Target, a CHAD domain-containing protein from Ignisphaera: MIEQVNEVIKKLELAVNRHSMRVKQCKKALREYRRGAATDEDVRNSIAKLLRASKAIRKLLEQLNEYSHFDALDGEASERLHLLAFFISEVSVNEELELWHNILTDSNTIIGVEDLHAQLEHLEQLRQLAHKLFDKTKR

Starting binder, a 90-residue miniprotein: QEEDDSSESKKKRKEIKKFVIVFLRLLARYFKEDQPDVYEKIQYLLENITEDNPEEHLEQLMNLLEGDDVPDSIKTFAKEFKNYVSRQLN

Backbone model:
Amino acid sequence: MIEQVNEVIKKLELAVNRHSMRVKQCKKALREYRRGAATDEDVRNSIAKLLRASKAIRKLLEQLNEYSHFDALDGEASERLHLLAFFISEVSVNEELELWHNILTDSNTIIGVEDLHAQLEHLEQLRQLAHKLFDKTKR
Amino acid sequence: QEEDDSSESKKKRKEIKKFVIVFLRLLARYFKEDQPDVYEKIQYLLENITEDNPEEHLEQLMNLLEGDDVPDSIKTFAKEFKNYVSRQLN
Repeated sequence: MIEQVNEVIKKLELAVNRHSMRVKQCKKALREYRRGAATDEDVRNSIAKLLRASKAIRKLLEQLNEYSHFDALDGEASERLHLLAFFISEVSVNEELELWHNILTDSNTIIGVEDLHAQLEHLEQLRQLAHKLFDKTKR
Repeated sequence: QEEDDSSESKKKRKEIKKFVIVFLRLLARYFKEDQPDVYEKIQYLLENITEDNPEEHLEQLMNLLEGDDVPDSIKTFAKEFKNYVSRQLN
């Protein structure tokens, strides 16, 4: 059980890193699109990868929030999880939100309004899951 | 009770050092692909961290993160962590 939680923490760390990479890649694709150097498809592909990376974080946070024995984690594992939860709520969520706000000003053809609304709701859920985990790992 | 306070203070600094290492590794990974100069400077901080210099290291980090190429979310994350460390050591 403790070793399984440590494996999920490692997966969360990798998912957070991948998500950050996908946000940066989307920002680059959008800049290239605005310059006429990238196609609509290039931007849509980068967005699809970002959406998957964002959902991967949520699934892992949901798994971790089902745990009830965080006080049994060793100090390093608990600290990593506490910092990852804080990073998700302060960096990951806010950078993805900023991306969506930038997209709203430029083109509805890249992402539909209903899909964007669903993603904004997902990001609020992500923030709440991160805050809950942050509180559970507080020292 | 000075020995108890000194031993508790050393234990706290050891715990804070570990926490700062985890924090710096997380930030280093964030910059690794797109700002390798920032990444390398964070690696230097990691190589030189001790129990006695975490406040100085975090101050150097904040100066490093002042650039326009660093997102505001990262600056806020780092500033809040630095404030936390200051509260724990004071």

The site is helical, with a hydrophobic patch (target Leu83, Leu84, Phe86, Phe87 and Val91) among polar residues that include target Lys24, Glu79 and Glu95. The binder meets it with helix 1, helix 4 and a loop. All structures, and all gains, losses and neutral effects, are computed rather than measured. Each candidate is compared with the parent sequence, the best design up to that point. Changed residues always belong to the binder.

## Candidate 1

Histidine is put in place of Tyr30, a helix 1 residue that lies against target Ser20, Lys24, Phe87 and Glu95, with a hydrogen bond to Glu95 and a backbone hydrogen bond to Lys24. The change is expected to reduce affinity greatly. No reliable pose emerges; histidine may be too short to fill this space as tyrosine does.

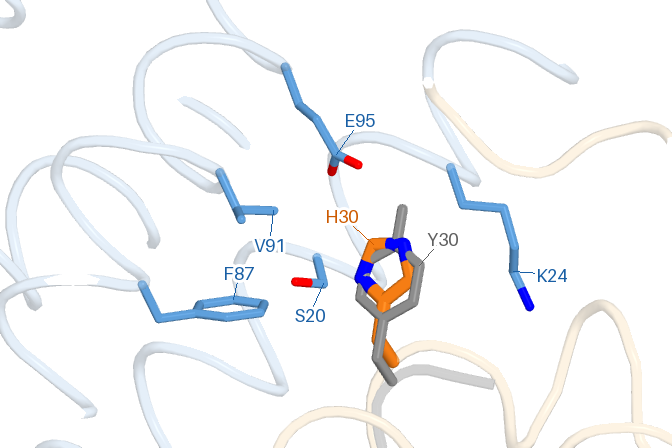
Histidine (orange) in place of Tyr30 (gray), with target Ser20, Lys24, Phe87 and Glu95 (blue). Only one of the repeated predictions is pictured each time, with dashes for its possible hydrogen bonds; the discussion ignores those that don't recur across predictions.

## Candidate 2

Methionine in place of Lys18, which has no stable target contact, accompanies arginine in place of Pro71, a loop residue resting on target Glu95. The pair is predicted to be very harmful. The binder cannot be placed confidently, and the two effects cannot be separated.

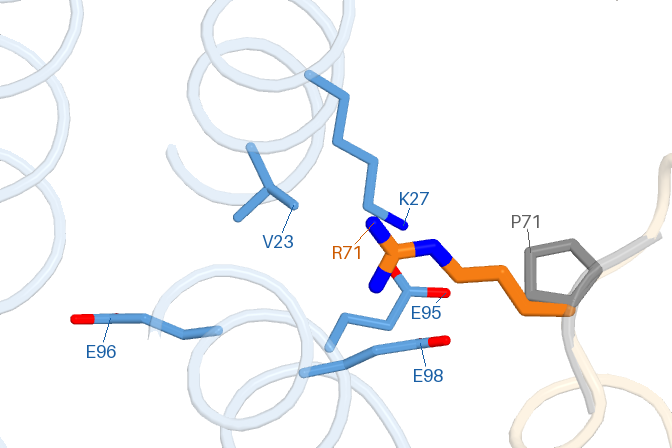
Arginine in place of Pro71, overlaid on the parent pose near target Lys27, Glu95 and Glu98.

## Candidate 3

Glycine stands in place of Phe77, which reaches from helix 4 to target Phe86, Phe87 and Val91. This candidate comes out behind in the prediction. Gly77 only grazes the target, and although binder Phe23 gains contact with target Phe87, Tyr30 loses its hydrogen bond to target Glu95. Glycine may loosen the helix as well as remove packing.

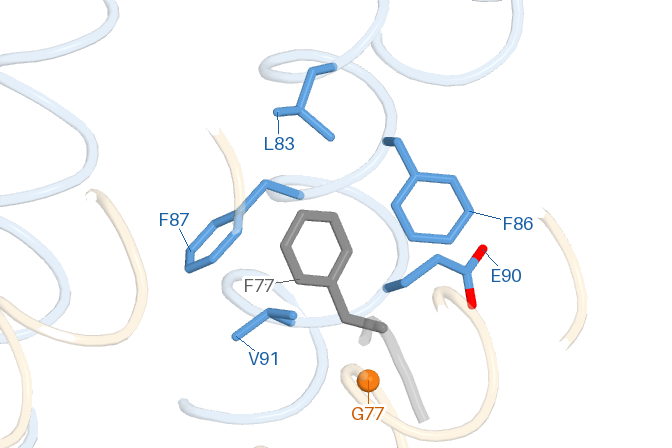
Glycine in place of Phe77, with target Phe86, Phe87 and Val91.

## Candidate 4

Isoleucine in place of Val22, which touches target Arg80 and Leu83, is combined with histidine in place of Tyr30. Affinity is expected to fall sharply. The pose is uncertain, as with His30 alone, so little can be learned about Ile22.

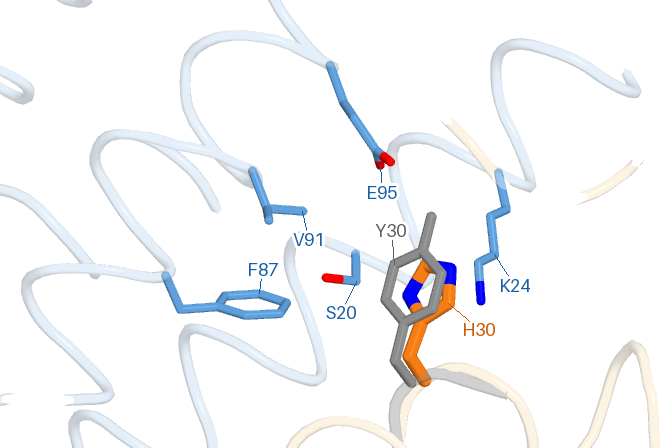
Histidine in place of Tyr30, overlaid on the parent pose near target Lys24, Phe87 and Glu95.

## Candidate 5

This candidate has glutamine in place of Asp34, the helix 1 residue that forms a salt bridge with target Lys24. It is predicted to be strongly harmful. No dependable complex results. Glutamine is polar but neutral, which suggests that the negative charge helps position the binder.

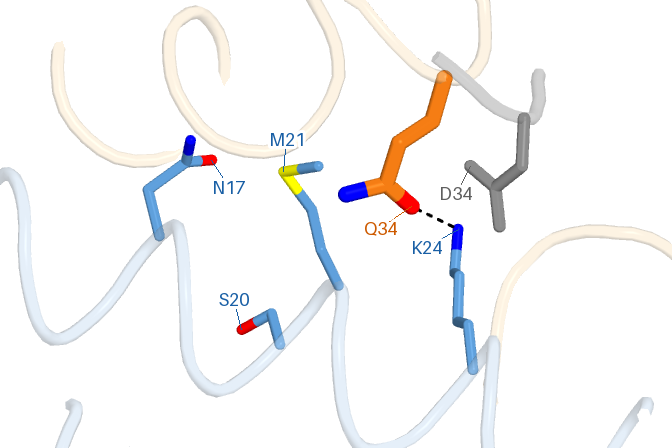
Glutamine in place of Asp34, with target Ser20, Met21 and Lys24.

## Candidate 6

Methionine in place of Glu33, which brushes target Met21, joins tryptophan in place of Asp34, the partner of target Lys24. The pair comes out far behind in the prediction. Its pose is unresolved; losing the salt bridge could suffice, though added bulk may contribute.

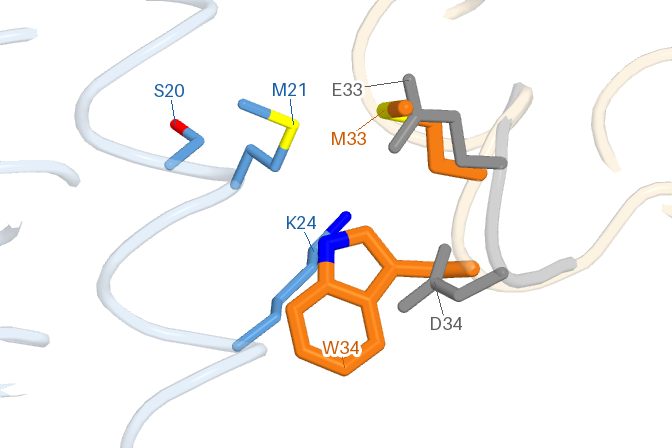
Methionine and tryptophan in place of Glu33 and Asp34, overlaid on the parent pose near target Met21 and Lys24.

## Candidate 7

Asparagine is put in place of Arg29, which forms a salt bridge with target Glu13, and glutamate in place of Tyr30. Together they are expected to reduce affinity markedly. No reliable contacts can be read, but Glu30 would plausibly repel target Glu95 while giving up aromatic packing.

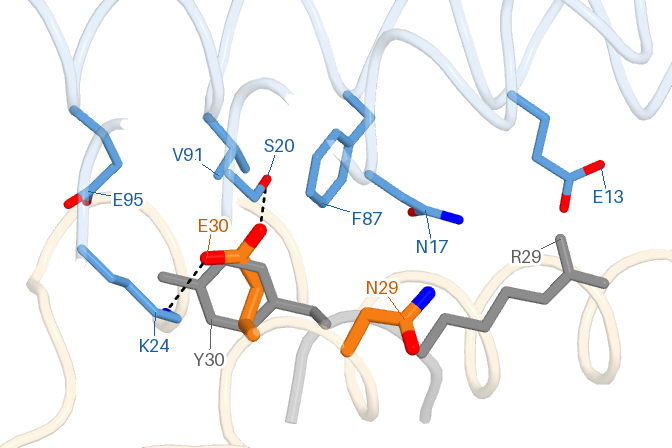
Asparagine and glutamate in place of Arg29 and Tyr30, with target Glu13, Lys24 and Glu95.

## Candidate 8

Glutamine stands in place of Phe19, which lies on helix 1 against target Glu79 and Leu83. The change is expected to enhance affinity greatly. Gln19 keeps the contact with target Glu79, and binder Leu26 now also reaches target Leu84. A polar amide may suit the acidic neighbor better and let the helix settle. This candidate becomes the parent sequence.

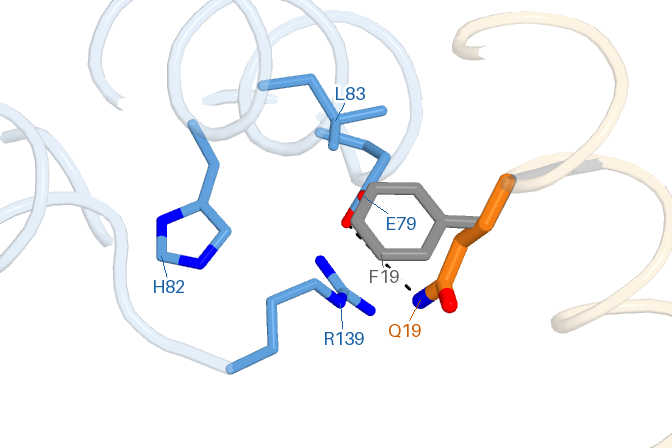
Glutamine in place of Phe19, with target Glu79, His82 and Leu83.

## Candidate 9

Aspartate is tried in place of Tyr30, whose partners still include target Phe87 and Glu95. The prediction puts it far behind. With no trustworthy pose, the likely explanation is that a short acid can neither supply the ring's packing nor donate a hydrogen bond to Glu95.

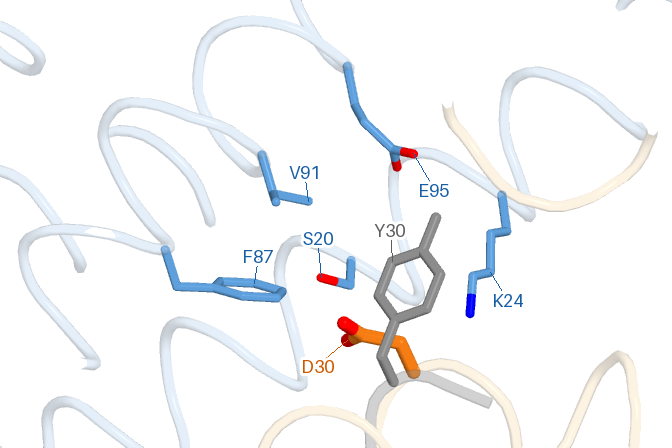
Aspartate in place of Tyr30, overlaid on the parent pose near target Lys24, Phe87 and Glu95.

## Candidate 10

Alanine in place of Phe77 removes the ring facing target Phe86, Phe87 and Val91. The change is predicted to be harmless, without clear gain, and is not kept. Ala77 still touches target Phe86, as binder Phe23 now does. Unlike glycine, alanine favors a helix, which may explain why it is tolerated.

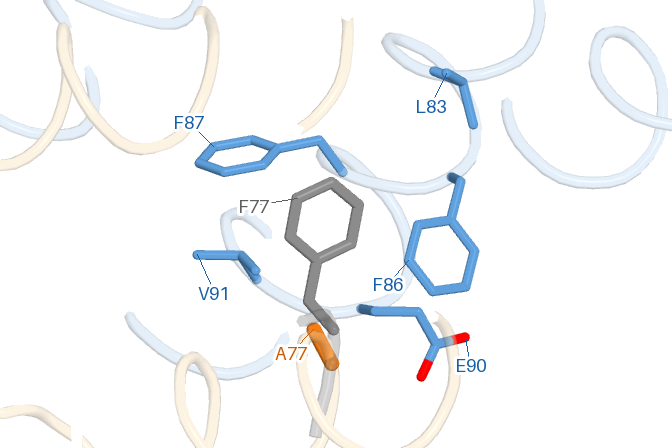
Alanine in place of Phe77, with target Phe86, Phe87 and Val91.

## Candidate 11

Helix 4 receives alanine in place of Ser73, which touches target Val91 and hydrogen-bonds to Glu95, and valine in place of Ile74, which contacts target Phe87 and Val91. A large reduction in affinity is expected. Both smaller residues merely skim the target, and Tyr30 loses packing against target Glu95. Trimming both probably leaves this patch poorly covered.

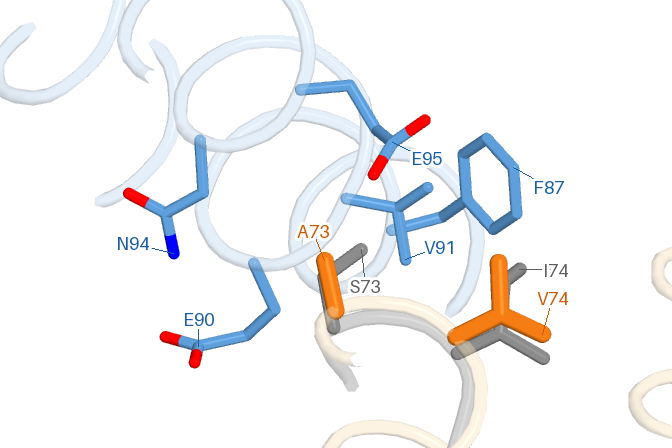
Alanine and valine in place of Ser73 and Ile74, with target Phe87, Val91 and Glu95.

## Candidate 12

Arginine in place of Pro71, beside target Glu95, is paired with valine in place of Phe77, on the hydrophobic patch. The combination is predicted to be severely harmful. It has no settled pose. Arg71, shared with candidate 2, is a suspect, but valine is also a relatively poor helix former.

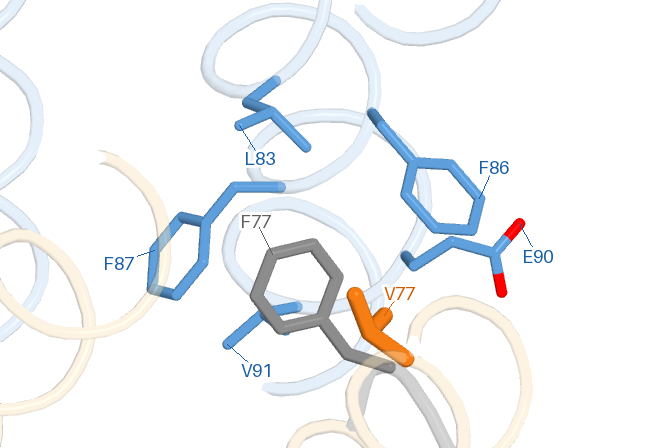
Valine in place of Phe77, overlaid on the parent pose near target Phe86, Phe87 and Val91.

## Candidate 13

Histidine in place of Tyr30, the hydrogen-bond partner of target Glu95, is now tested alongside Gln19. It again comes out far behind in the prediction. The pose is unreliable, so the gain at position 19 apparently cannot offset the loss of tyrosine.

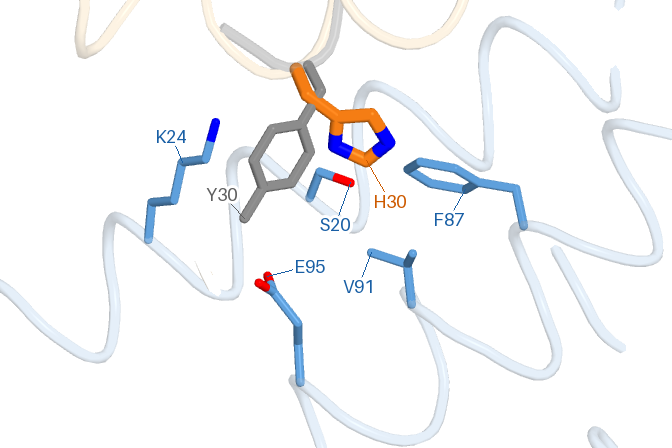
Histidine in place of Tyr30, overlaid on the parent pose near target Ser20, Lys24 and Glu95.

## Candidate 14

Histidine in place of Pro71, next to target Glu95, comes with leucine in place of Phe81, which rests on target Leu83. The pair is expected to reduce affinity substantially. Without a confident complex, an altered loop and lost aromatic packing are both possible causes.

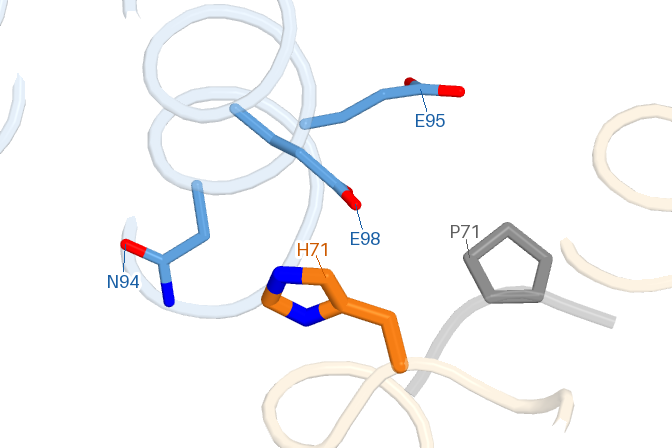
Histidine in place of Pro71, with target Asn94, Glu95 and Glu98.

## Candidate 15

Threonine stands in place of Pro71, against target Glu95, and alanine in place of Phe77, against target Phe86, Phe87 and Val91. The pair is predicted to be helpful. Thr71 touches and hydrogen-bonds to target Glu95, while Ser73 gives up its own bond there; Ala77 and binder Phe23 contact target Phe86. Since Ala77 alone is neutral, the gain probably depends on threonine and its hydroxyl. Both changes enter the parent sequence.

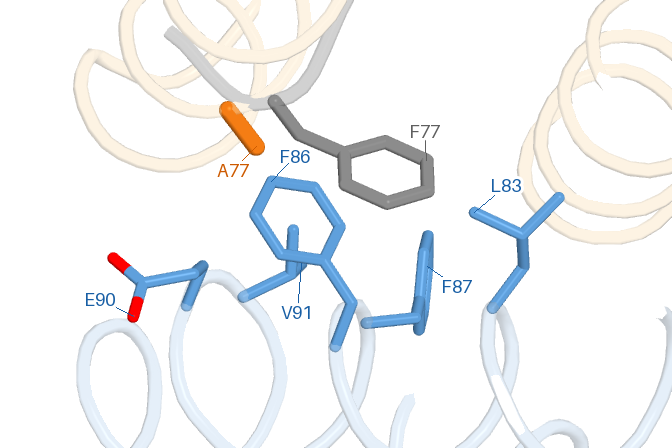
Alanine in place of Phe77, with target Leu83, Phe86, Phe87 and Val91.

## Candidate 16

Glutamate in place of Lys18 reverses a charge that has no lasting target contact. Predicted affinity is essentially unchanged, and the parent sequence stays. Glu18 also finds no steady partner, which probably explains the indifference.

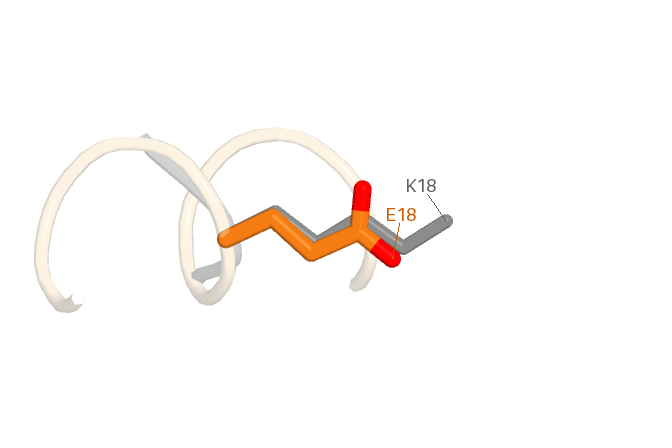
Glutamate in place of Lys18, with no target residue near enough to show.

## Candidate 17

Alanine is put in place of Ser73, which now only brushes target Glu90, Val91, Asn94 and Glu95. The candidate comes out level in the prediction and is not kept. Ala73 makes the same faint contacts. The serine hydroxyl may be dispensable once Thr71 bonds to target Glu95, so this does not isolate Val74 as the cause in candidate 11.

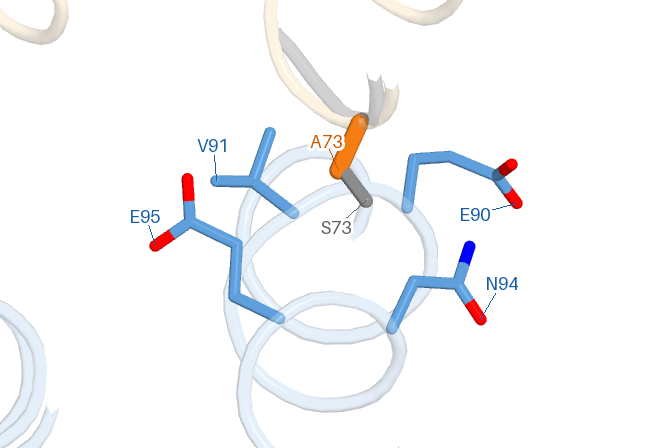
Alanine in place of Ser73, with target Glu90, Val91, Asn94 and Glu95.

## Candidate 18

Threonine in place of Arg29, now lying against target Asn17, accompanies histidine in place of Tyr30. The pair is predicted to be harmful. Thr29 keeps that contact, and His30 hydrogen-bonds to target Ser20 and Glu95, retains the backbone bond to Lys24 and touches Phe87. However, binder Val22 and Ile74 lose their contacts with target Arg80 and Phe87, respectively. Hydrogen bonds apparently do not make up for reduced packing.

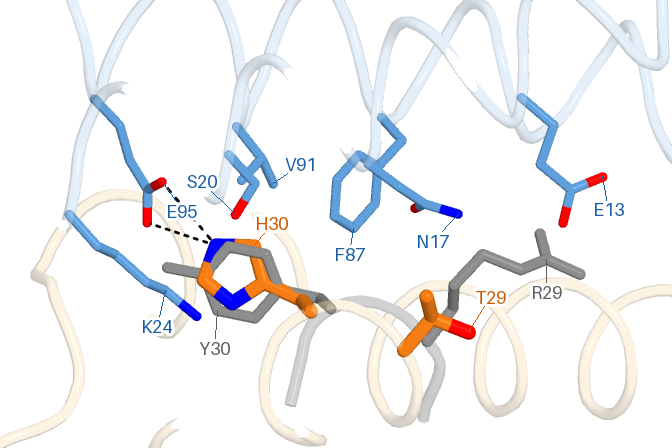
Threonine and histidine in place of Arg29 and Tyr30, with target Asn17, Ser20, Phe87 and Glu95.

## What the predictions favor

The best design is candidate 15, which carries Gln19, Thr71 and Ala77 and comes out far ahead of the start, with a confidently predicted interface.

Final sequence: QEEDDSSESKKKRKEIKKQVIVFLRLLARYFKEDQPDVYEKIQYLLENITEDNPEEHLEQLMNLLEGDDVTDSIKTAAKEFKNYVSRQLN

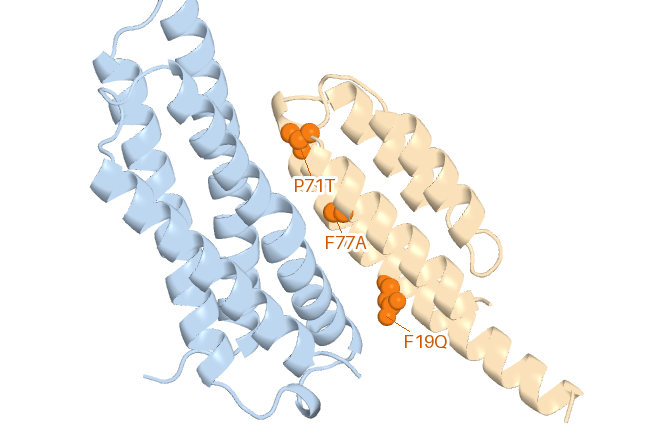
The final complex, with the target pale blue, the binder pale orange and the changed side chains as orange spheres.

The predictions favor tyrosine at binder position 30, packing between target Lys24, Phe87 and Glu95, and an acid at 34 to pair with target Lys24. They prefer polar glutamine to phenylalanine at 19, beside target Glu79, and a small hydrogen-bond donor, threonine, at 71, facing target Glu95. Binder Val22, Phe23, Leu26, Ile74 and Phe81 cover the hydrophobic patch, although none is tested alone, and alanine suffices at 77.

The predictions disfavor histidine or acids at 30, loss of the charge at 34 and glycine at 77. Arginine or histidine at 71 and smaller side chains at 74 or 81 also warrant caution, though that evidence comes only from paired changes.